A β-sheet poses an awkward problem for a helical binder. Most of its backbone hydrogen bonds are already satisfied, so recognition depends largely on fitting a shallow relief of side chains, some nonpolar and some charged, without stranding polar groups away from water. The site considered here, on a type 11 methyltransferase from Cyanobacteriota, was made almost entirely of such strands. The binder was a 64-residue miniprotein that approached them with two helices. All structures were computed, and effects on binding were judged from a model's assessment of the interface rather than measured.

Target sequence: MTTNTIYSAYDSFARVMNEDWGTEDSEAVLPDVEALFLKHLPQQSSILDLCCGTGHLARKLQDKGYQVTGIDGSSELLRYARDNAPQSKFIVDDARYFKLPASFNGVISTNYGLNHITKLEELTWVFQNVYTTLLSNGLFVFDLRLDKFYKKDNWNNSLIGNVQDEYAWALKRIYNPEEKIGNIYITIFELTNNNWKRSDLTWSVKGYDLEEVIFALQTVGFKNINYYNQEDISAHTKEANILYFVCHK

Starting binder sequence: DEDDDDDDDEEREIHTEIIAVLIAQVKARNAKEEKDGSGNSPKGRRFEELLKALEEAFEEDQDE

Co-folded model of the target and the binder:
């Protein structure tokens, strides 16, 4: 039987994600994870961190006494994750295809990992896999950037980058609002054995609409589906660019 | 067909733009290193080598 191999599109950028992004990203989401997720779980719950990346959030959950398992499709990201969260368990697998029995009090997915699933049908498979691995009355919390987020000038047609002692990278982000697909074109130069090695990567993201995500969650069987504006989880707003979804098995 | 050719050209132009931004950023770092009088330092040489690699990549990305 041939298993689908984990695509290595993220492997070449793993060091940048670990060194430039990981700490700040996990610190930024942690207060919301506490408010929307952790306070509703038993102490020392079993947690699945889905699309866990370099494991910086998993480390913070581990340090709070939770039993953390992380899943990510990139073996290089998980190499960093095992160093960052040595008491947690990490599995290289695709969010669309992983199969785990009912094991977790909660599943968390943050920092827009699920936006990289570009087809609603495949996102629905992810939701089914999460539903299956949650214990009864289990809690699923995740974030998504919506279509409206990707249309903004600070994302669409934007360029960002960084130069460090041993790597230099830049990326351009382009959103197609008709297809609701964003492409992130990345070039990185990394110093290896005194030579600069170029890698070019393209990541794709989907700008979902709220109602299709809600429908997919309902179709799988999730209940009590709520959503909160990431910019202020307590405030009313007429525009929702980035949402947390909170769902119950 | 023509759509496939257009996609290749568009992506190449994107990478060329990315490389141009990197060249500008590395030149700024090199100016700081020269200001410090460390042009022959290991760090200064690494950035000069990076700039050379970027300029070669820029020319290659513009090729048809």
């Amino acid at each position: 039987m041939t298993t689908n191999t984990i695509y290595s599109a993220y492997d070449s950028f793993a060091r940048v994600m670990n060194e430039d992004w990981g700490t700040e990203d996990s610190e930024a989401v942690l207060p919301d994870v506490e408010a929307l997720f952790l306070k509703h779980l038993p102490q020392q719950s079993s947690i699945l961190d889905l699309c866990c990346g370099t494991g910086h959030l998993a480390r913070k959950l581990q340090d709070k006494g939770y039993q953390v398992t992380g899943i990510d499709g990139s073996s290089e990201l998980l190499r960093y994750a095992r160093d960052n969260a040595p008491q947690s368990k990490f599995i290289v697998d695709d969010a669309r295809y992983f199969k785990l029995p009912a094991s977790f009090n909660g599943v968390i997915s943050t920092n827009y990992g699920l936006n990289h699933i570009t087809k609603l049908e495949e996102l629905t498979w992810v939701f089914q896999n999460v539903y299956t691995t949650l214990l009864s009355n289990g809690l699923f919390v995740f974030d998504l950037r919506l279509d409206k987020f990707y249309k903004k000038d600070n994302w669409n047609n934007s360029l960002i980058g960084n130069v460090q002692d041993e790597y230099a990278w830049a990326l351009k982000r382009i959103y197609n609002p008709e297809e609701k697909i964003g492409n992130i074109y990345i070039t990185i130069f990394e110093l290896t054995n005194n030579n600069w090695k170029r890698s070019d990567l393209t990541w794709s993201v989907k700008g979902y609409d709220l109602e299709e995500v809600i429908f997919a969650l309902q179709t799988v069987g999730f209940k009590n589906i709520n959503y909160y504006n990431q910019e202020d989880i307590s405030a009313h707003t007429k525009e929702a660019n980035i949402l947390y979804f909170v769902c119950h098995k | 067909d023509e759509d496939d050719d257009d996609d290749d050209d568009e992506e190449r132009e994107i990478h060329t733009e990315i490389i141009a931004v990197l060249i500008a950023q590395v030149k700024a770092r090199n100016a700081k290193e020269e200001k410090d009088g460390s042009g022959n330092s290991p760090k200064g040489r690494r950035f000069e080598e990076l700039l050379k690699a970027l300029e070669e990549a820029f020319e290659e990305d513009q090729d048809e």

Below, residues numbered up to 64 belong to the binder, and those from 159 upward to the target. In the starting design, the first baseline, helix 1 placed I14 against K172, I174 and Y185, I18 against A170 through K172 and Y185, and L22 against A168 through A170 and F189. Helix 2 brought F47 to V163, L50 to F189 and W196, and L54 to F189. Salt bridges joined E17 to K172, R29 and K43 to D165, and D61 to R198.

The first mutant, E17D with E49A, left predicted affinity about the same. Although a methylene shorter, D17 kept the salt bridge to K172 and the contact with L159, giving up only its packing against the lysine. Position 49 hardly reached the target in either form. Elsewhere, a hydrogen bond from H15 to T187 disappeared and one from Q25 to the G161 backbone formed. The baseline was retained.

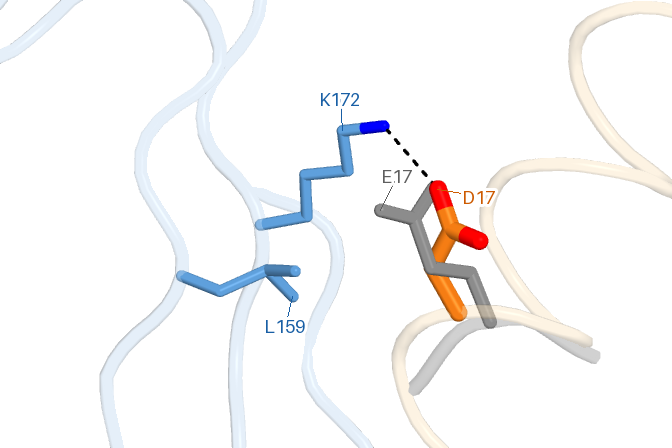
E17D beside target L159 and K172, with the old side chain in gray, the new one in orange and target residues in blue. Each close-up shows one of several predicted models, with close polar atoms joined by dashes; the description keeps to bonds found in a majority of the models.

E11Q with I18F was predicted to weaken binding greatly. Q11 drew away from Y185, while F18 kept the isoleucine's partners and added L159, I186 and T187. Its neighbors I14, E17 and I19 each lost a contact, suggesting that the ring was accommodated at the expense of the helix's overall fit.

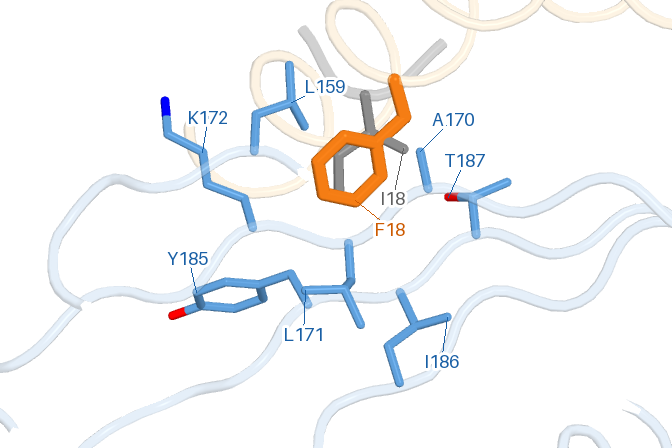
I18F among target L159, A170 to K172, and Y185 to T187.

Predicted affinity fell with L22N, Q25M and R46K. N22 exchanged the leucine's broad nonpolar contact for a hydrogen bond to the A170 backbone. M25 spread along G161 to V163, and K46 preserved the arginine's interactions with L191 and W196. Position 22 was thus the likeliest cause, since one hydrogen bond may not repay both lost packing and the removal of water from an amide.

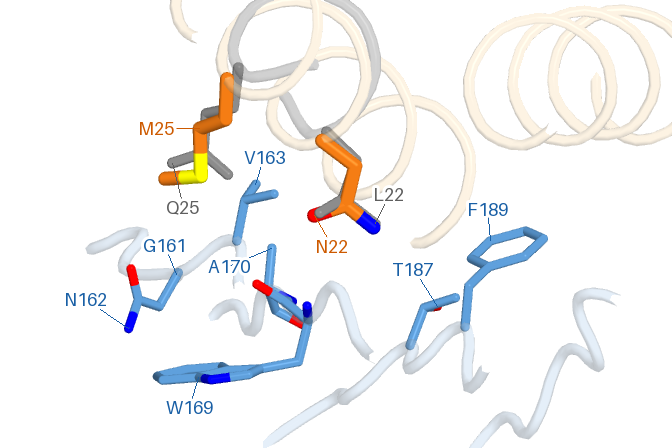
L22N and Q25M with target G161 to V163, W169, A170, T187 and F189.

Combining R46H with L50F also decreased predicted affinity. H46 still lay against L191 and bonded to W196 through its backbone, and F50 added A168 to the leucine's partners, F189 and W196. The contacts did not explain the decline.

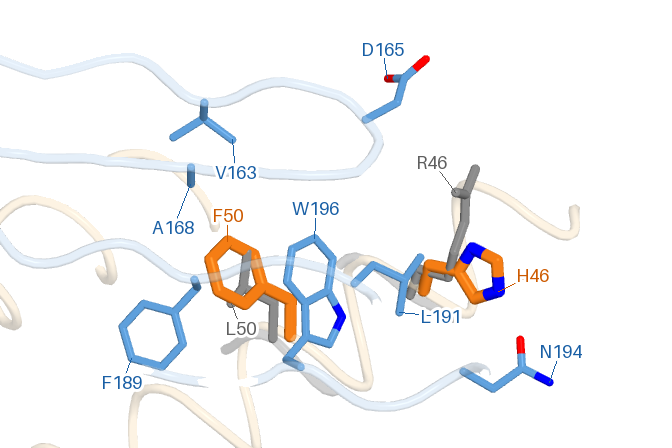
R46H and L50F near target A168, F189, L191 and W196.

The mutant carrying L22I and E49K showed little change in predicted affinity and was not kept. I22 left A168 and reached T187 while remaining against W169, A170 and F189, so the patch appeared to accept another aliphatic group of the same size. K49 gained a hydrogen bond to the N194 backbone without evident net benefit.

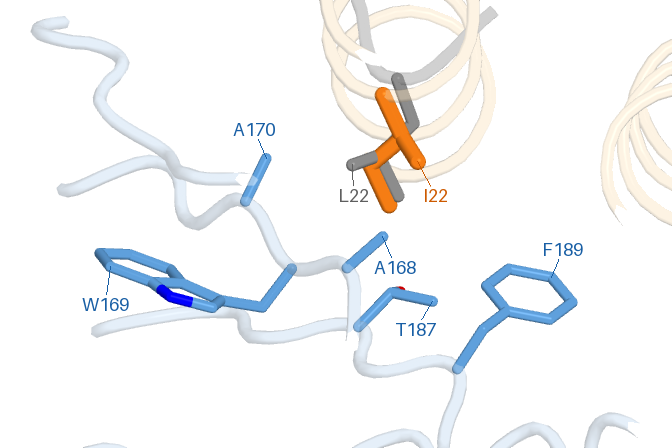
L22I against target A168, W169, A170, T187 and F189.

With I14L, H15D and L22Y, predicted affinity fell steeply. The binder could no longer be placed reliably, so no new contacts could be assigned. A bulky phenol may have fitted poorly where L22 had sat, and D15 put a negative charge where histidine had touched the acidic D200, but the mutations' effects could not be separated.

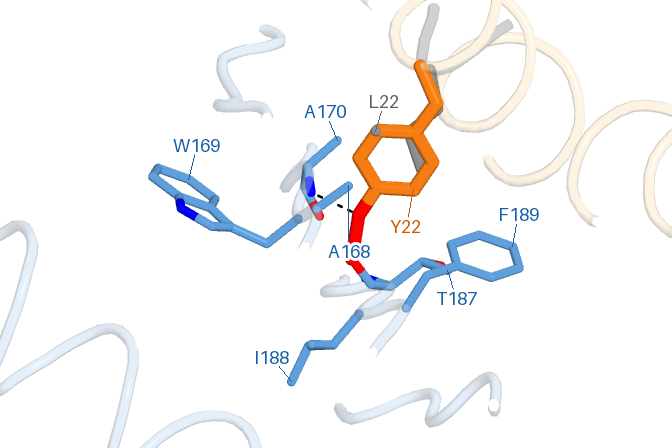
L22Y with target A168 to A170 and T187 to F189.

I14Y, I19D and R46I together were predicted to weaken binding. Y14 retained the isoleucine's partners, and I46 kept the arginine's interactions while adding packing against W196. D19 traded contact with F189 for a salt bridge to R198. Along helix 1, H15, E17 and V26 lost interactions, so the new ion pair may have come with a less favorable seating of the helix.

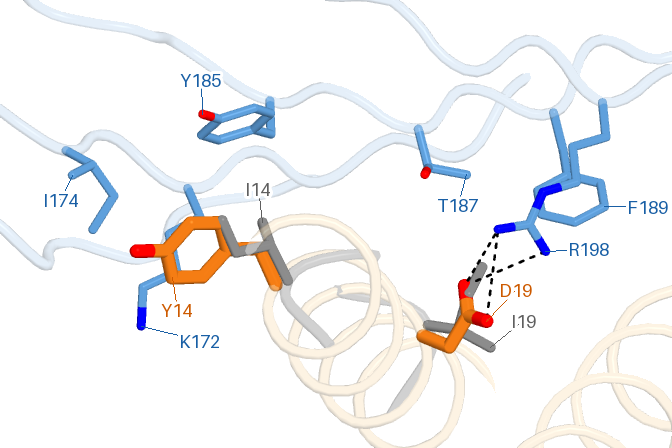
I14Y and I19D with target K172, I174, Y185, T187, F189 and R198.

Predicted affinity held roughly steady with R29L, E49K and L54M, and the baseline stood. L29 stayed against V163 but forfeited the arginine's hydrogen bond to that residue's backbone and its salt bridge to D165. K49 again bonded to the N194 backbone, and M54 remained on F189. Either the polar interactions of R29 contributed little, or the other mutations compensated.

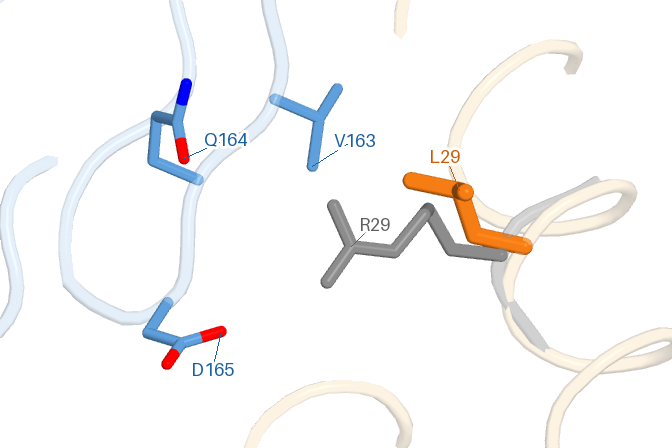
R29L beside target V163, Q164 and D165.

A large decrease in predicted affinity followed I14D, V26L and R46H. D14 formed a salt bridge with K172 but lost I174, L26 only grazed V163, and H46 added packing against N194 and W196. A carboxylate may have been a poor substitute for hydrocarbon beside I174 and Y185, although the other mutations could have shared responsibility.

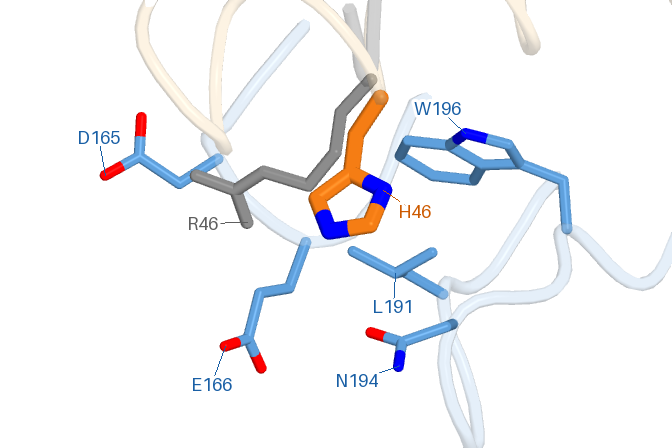
R46H among target D165, E166, L191, N194 and W196.

R29P, A57R and D61Q were predicted to weaken binding severely, and the bound arrangement became uncertain. Proline lacks the amide hydrogen needed for regular helical bonding and may have distorted helix 1 at this point. The other mutations introduced a positive charge near R198 while removing its acidic partner, a possible source of repulsion.

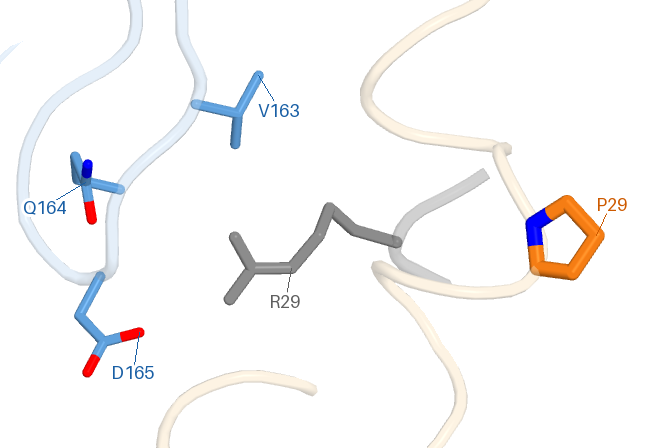
R29P, laid onto the baseline's pose, beside target V163, Q164 and D165.

The pair V26E and L50M lowered predicted affinity. E26 scarcely met V163, and M50 left F189 for V163 and A168 while staying on W196. Hydrogen bonds from R29 to the V163 backbone and from the R46 backbone to W196 also vanished, suggesting that the seating of both helices had been disturbed.

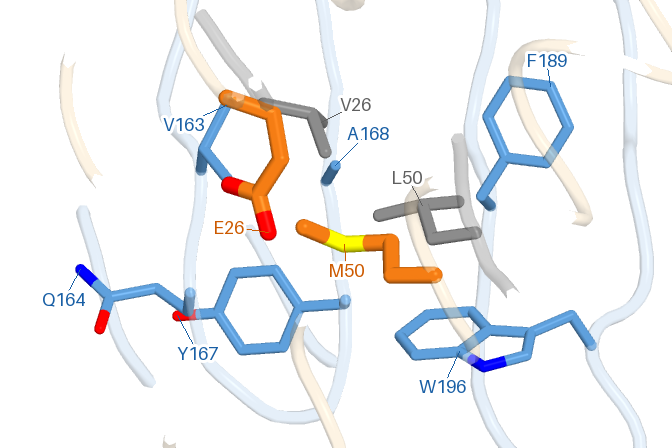
L50M and V26E with target V163, A168, F189 and W196.

E17P, I19F and D61N made no appreciable difference to predicted affinity and were not adopted. P17 kept contact with L159, F19 moved from F189 to R198, and the salt bridges to K172 and R198 were both lost. I14 also slipped off K172 and I174. New hydrogen bonds, from the E13 backbone to K172 and from Q25 to the G161 backbone, may have offset these losses.

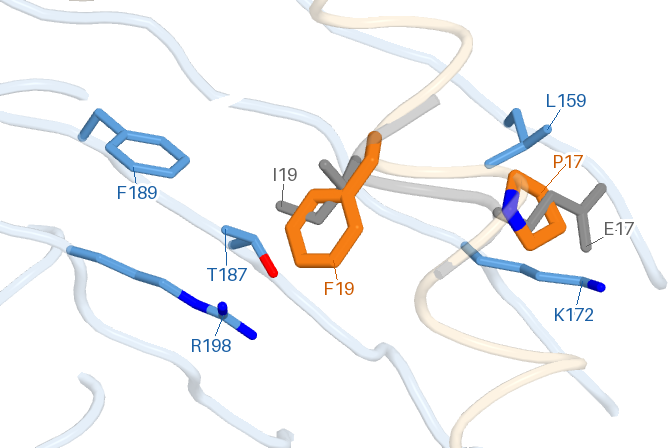
E17P and I19F with target L159, K172, T187, F189 and R198.

Predicted affinity decreased with I18K and L54V. K18 lay across much of the isoleucine's patch and hydrogen-bonded to T187, but no longer touched K172, while the smaller V54 still reached F189. Partly burying a positive charge near the target's own lysine was a plausible cost.

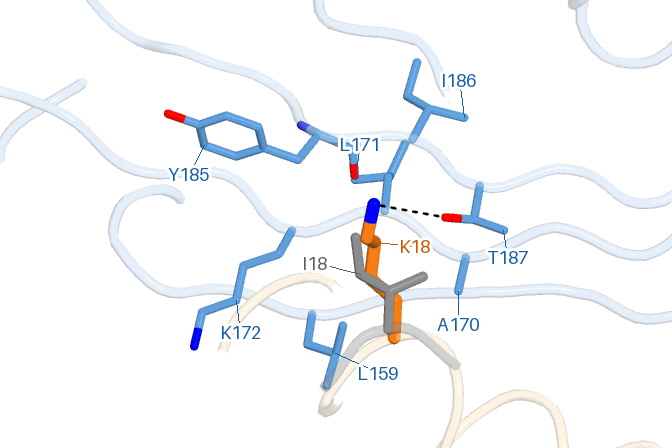
I18K among target L159, A170 to K172, and Y185 to T187.

L22D with R29S brought a sharp fall in predicted affinity, and no dependable complex emerged. Because an earlier mutant had tolerated losing the polar interactions of R29, suspicion fell mainly on D22. A carboxylate would be costly to bury in the leucine's place against A168, A170 and F189.

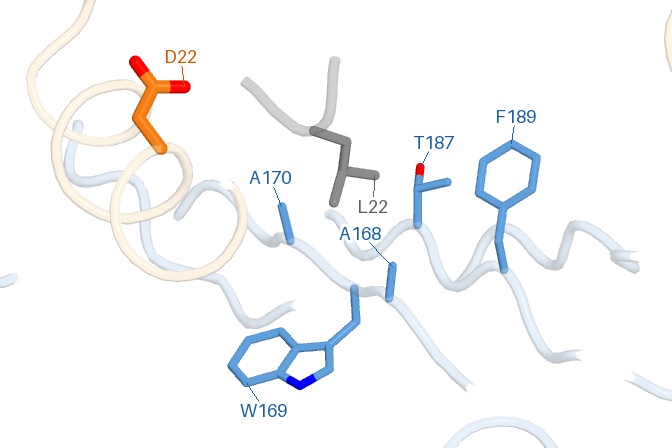
L22D, laid onto the baseline's pose, with target A168 to A170, T187 and F189.

I14L with V21R left predicted affinity essentially level, so the starting design remained the baseline. L14 preserved the contacts with K172, I174 and Y185, suggesting that it had not driven the steep fall seen alongside H15D and L22Y. R21 reached beyond L159 to I160 and hydrogen-bonded to the L159 backbone, without a net gain.

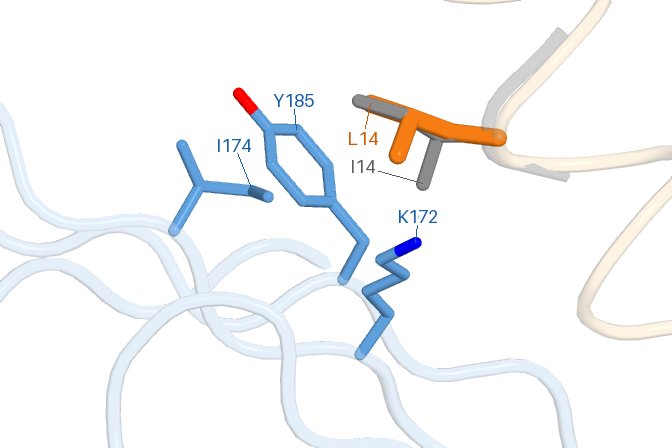
I14L against target K172, I174 and Y185.

I19M with V21L was predicted to strengthen binding, and this mutant became the baseline. M19 kept the contact with F189. Whereas valine had touched only L159, L21 spanned L159, I160 and A170. Q25 also gained G161, though H15 lost T187 and D200, and E17 lost L159. Covering more nonpolar surface without the charge of arginine was a reasonable explanation, but neither mutation was tested alone.

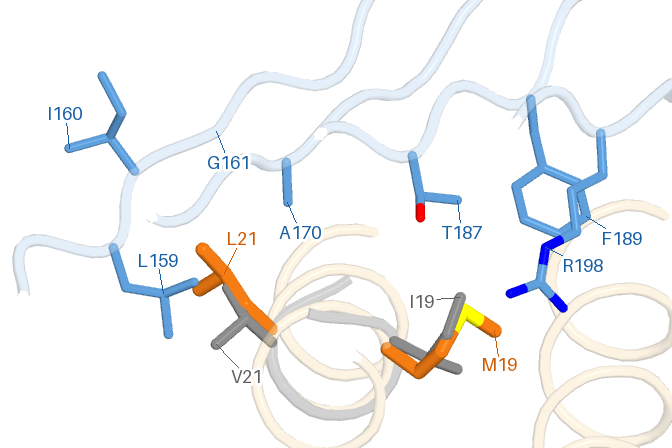
V21L and I19M with target L159, I160, A170, F189 and R198.

On that new baseline, predicted affinity rose with R46N, E49A and A53I, and all three were kept. N46 preserved the L191 contact and the backbone hydrogen bond to W196, while A49 made no lasting contact. I53 settled against W196, where alanine had only brushed F189. Added hydrocarbon on the indole may have supplied the gain, though its share was not isolated. The rise came even as M19 left F189 and D61 lost its salt bridge to R198.

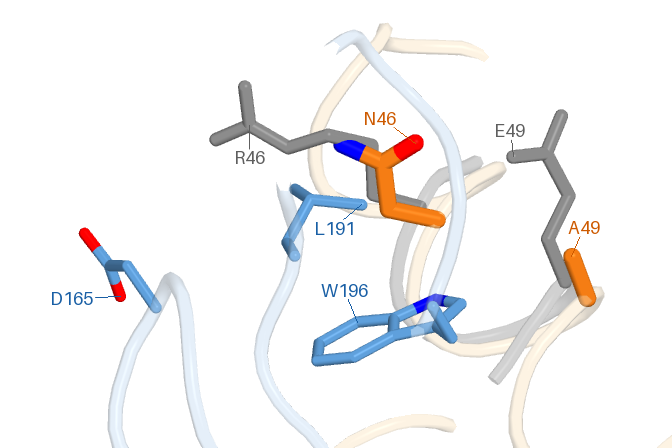
R46N and E49A near target D165, L191 and W196.

This mutant was the best design overall. It carried I19M, V21L, R46N, E49A and A53I, with a confidently modelled interface and higher predicted affinity than the start.

Final binder sequence: DEDDDDDDDEEREIHTEIMALLIAQVKARNAKEEKDGSGNSPKGRNFEALLKILEEAFEEDQDE

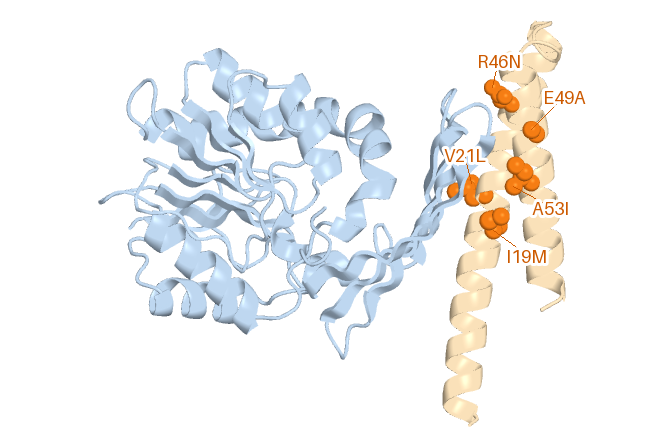
The final complex, with the target in pale blue, the binder in pale orange and side chains that differ from the start as orange spheres.

For this target, the predictions favored a continuous face of medium-sized aliphatic side chains. On helix 1, that meant isoleucine or leucine at 14 against I174 and Y185, isoleucine at 18 over A170 through K172, leucine at 21 spanning L159, I160 and A170, and leucine or isoleucine at 22 against A170 and F189. On helix 2, L50, I53 and L54 covered the aromatic pair F189 and W196, while F47, which was never varied, lay against V163.

The surrounding positions appeared more permissive. Position 46 bonded to W196 through its backbone and did not need arginine. The best design kept salt bridges from E17 to K172 and from R29 and K43 to D165, yet those of E17, R29 and D61 were each lost in some mutant without a net predicted penalty. Since mutations always came in groups, these preferences remained inferences. The predictions weighed chiefly against charge at 14, 18 or 22, a small polar residue at 22 and aromatic bulk at 18 or 22, and more tentatively against replacing V26 or L50. They favored keeping the nonpolar core intact and extending it at its edges.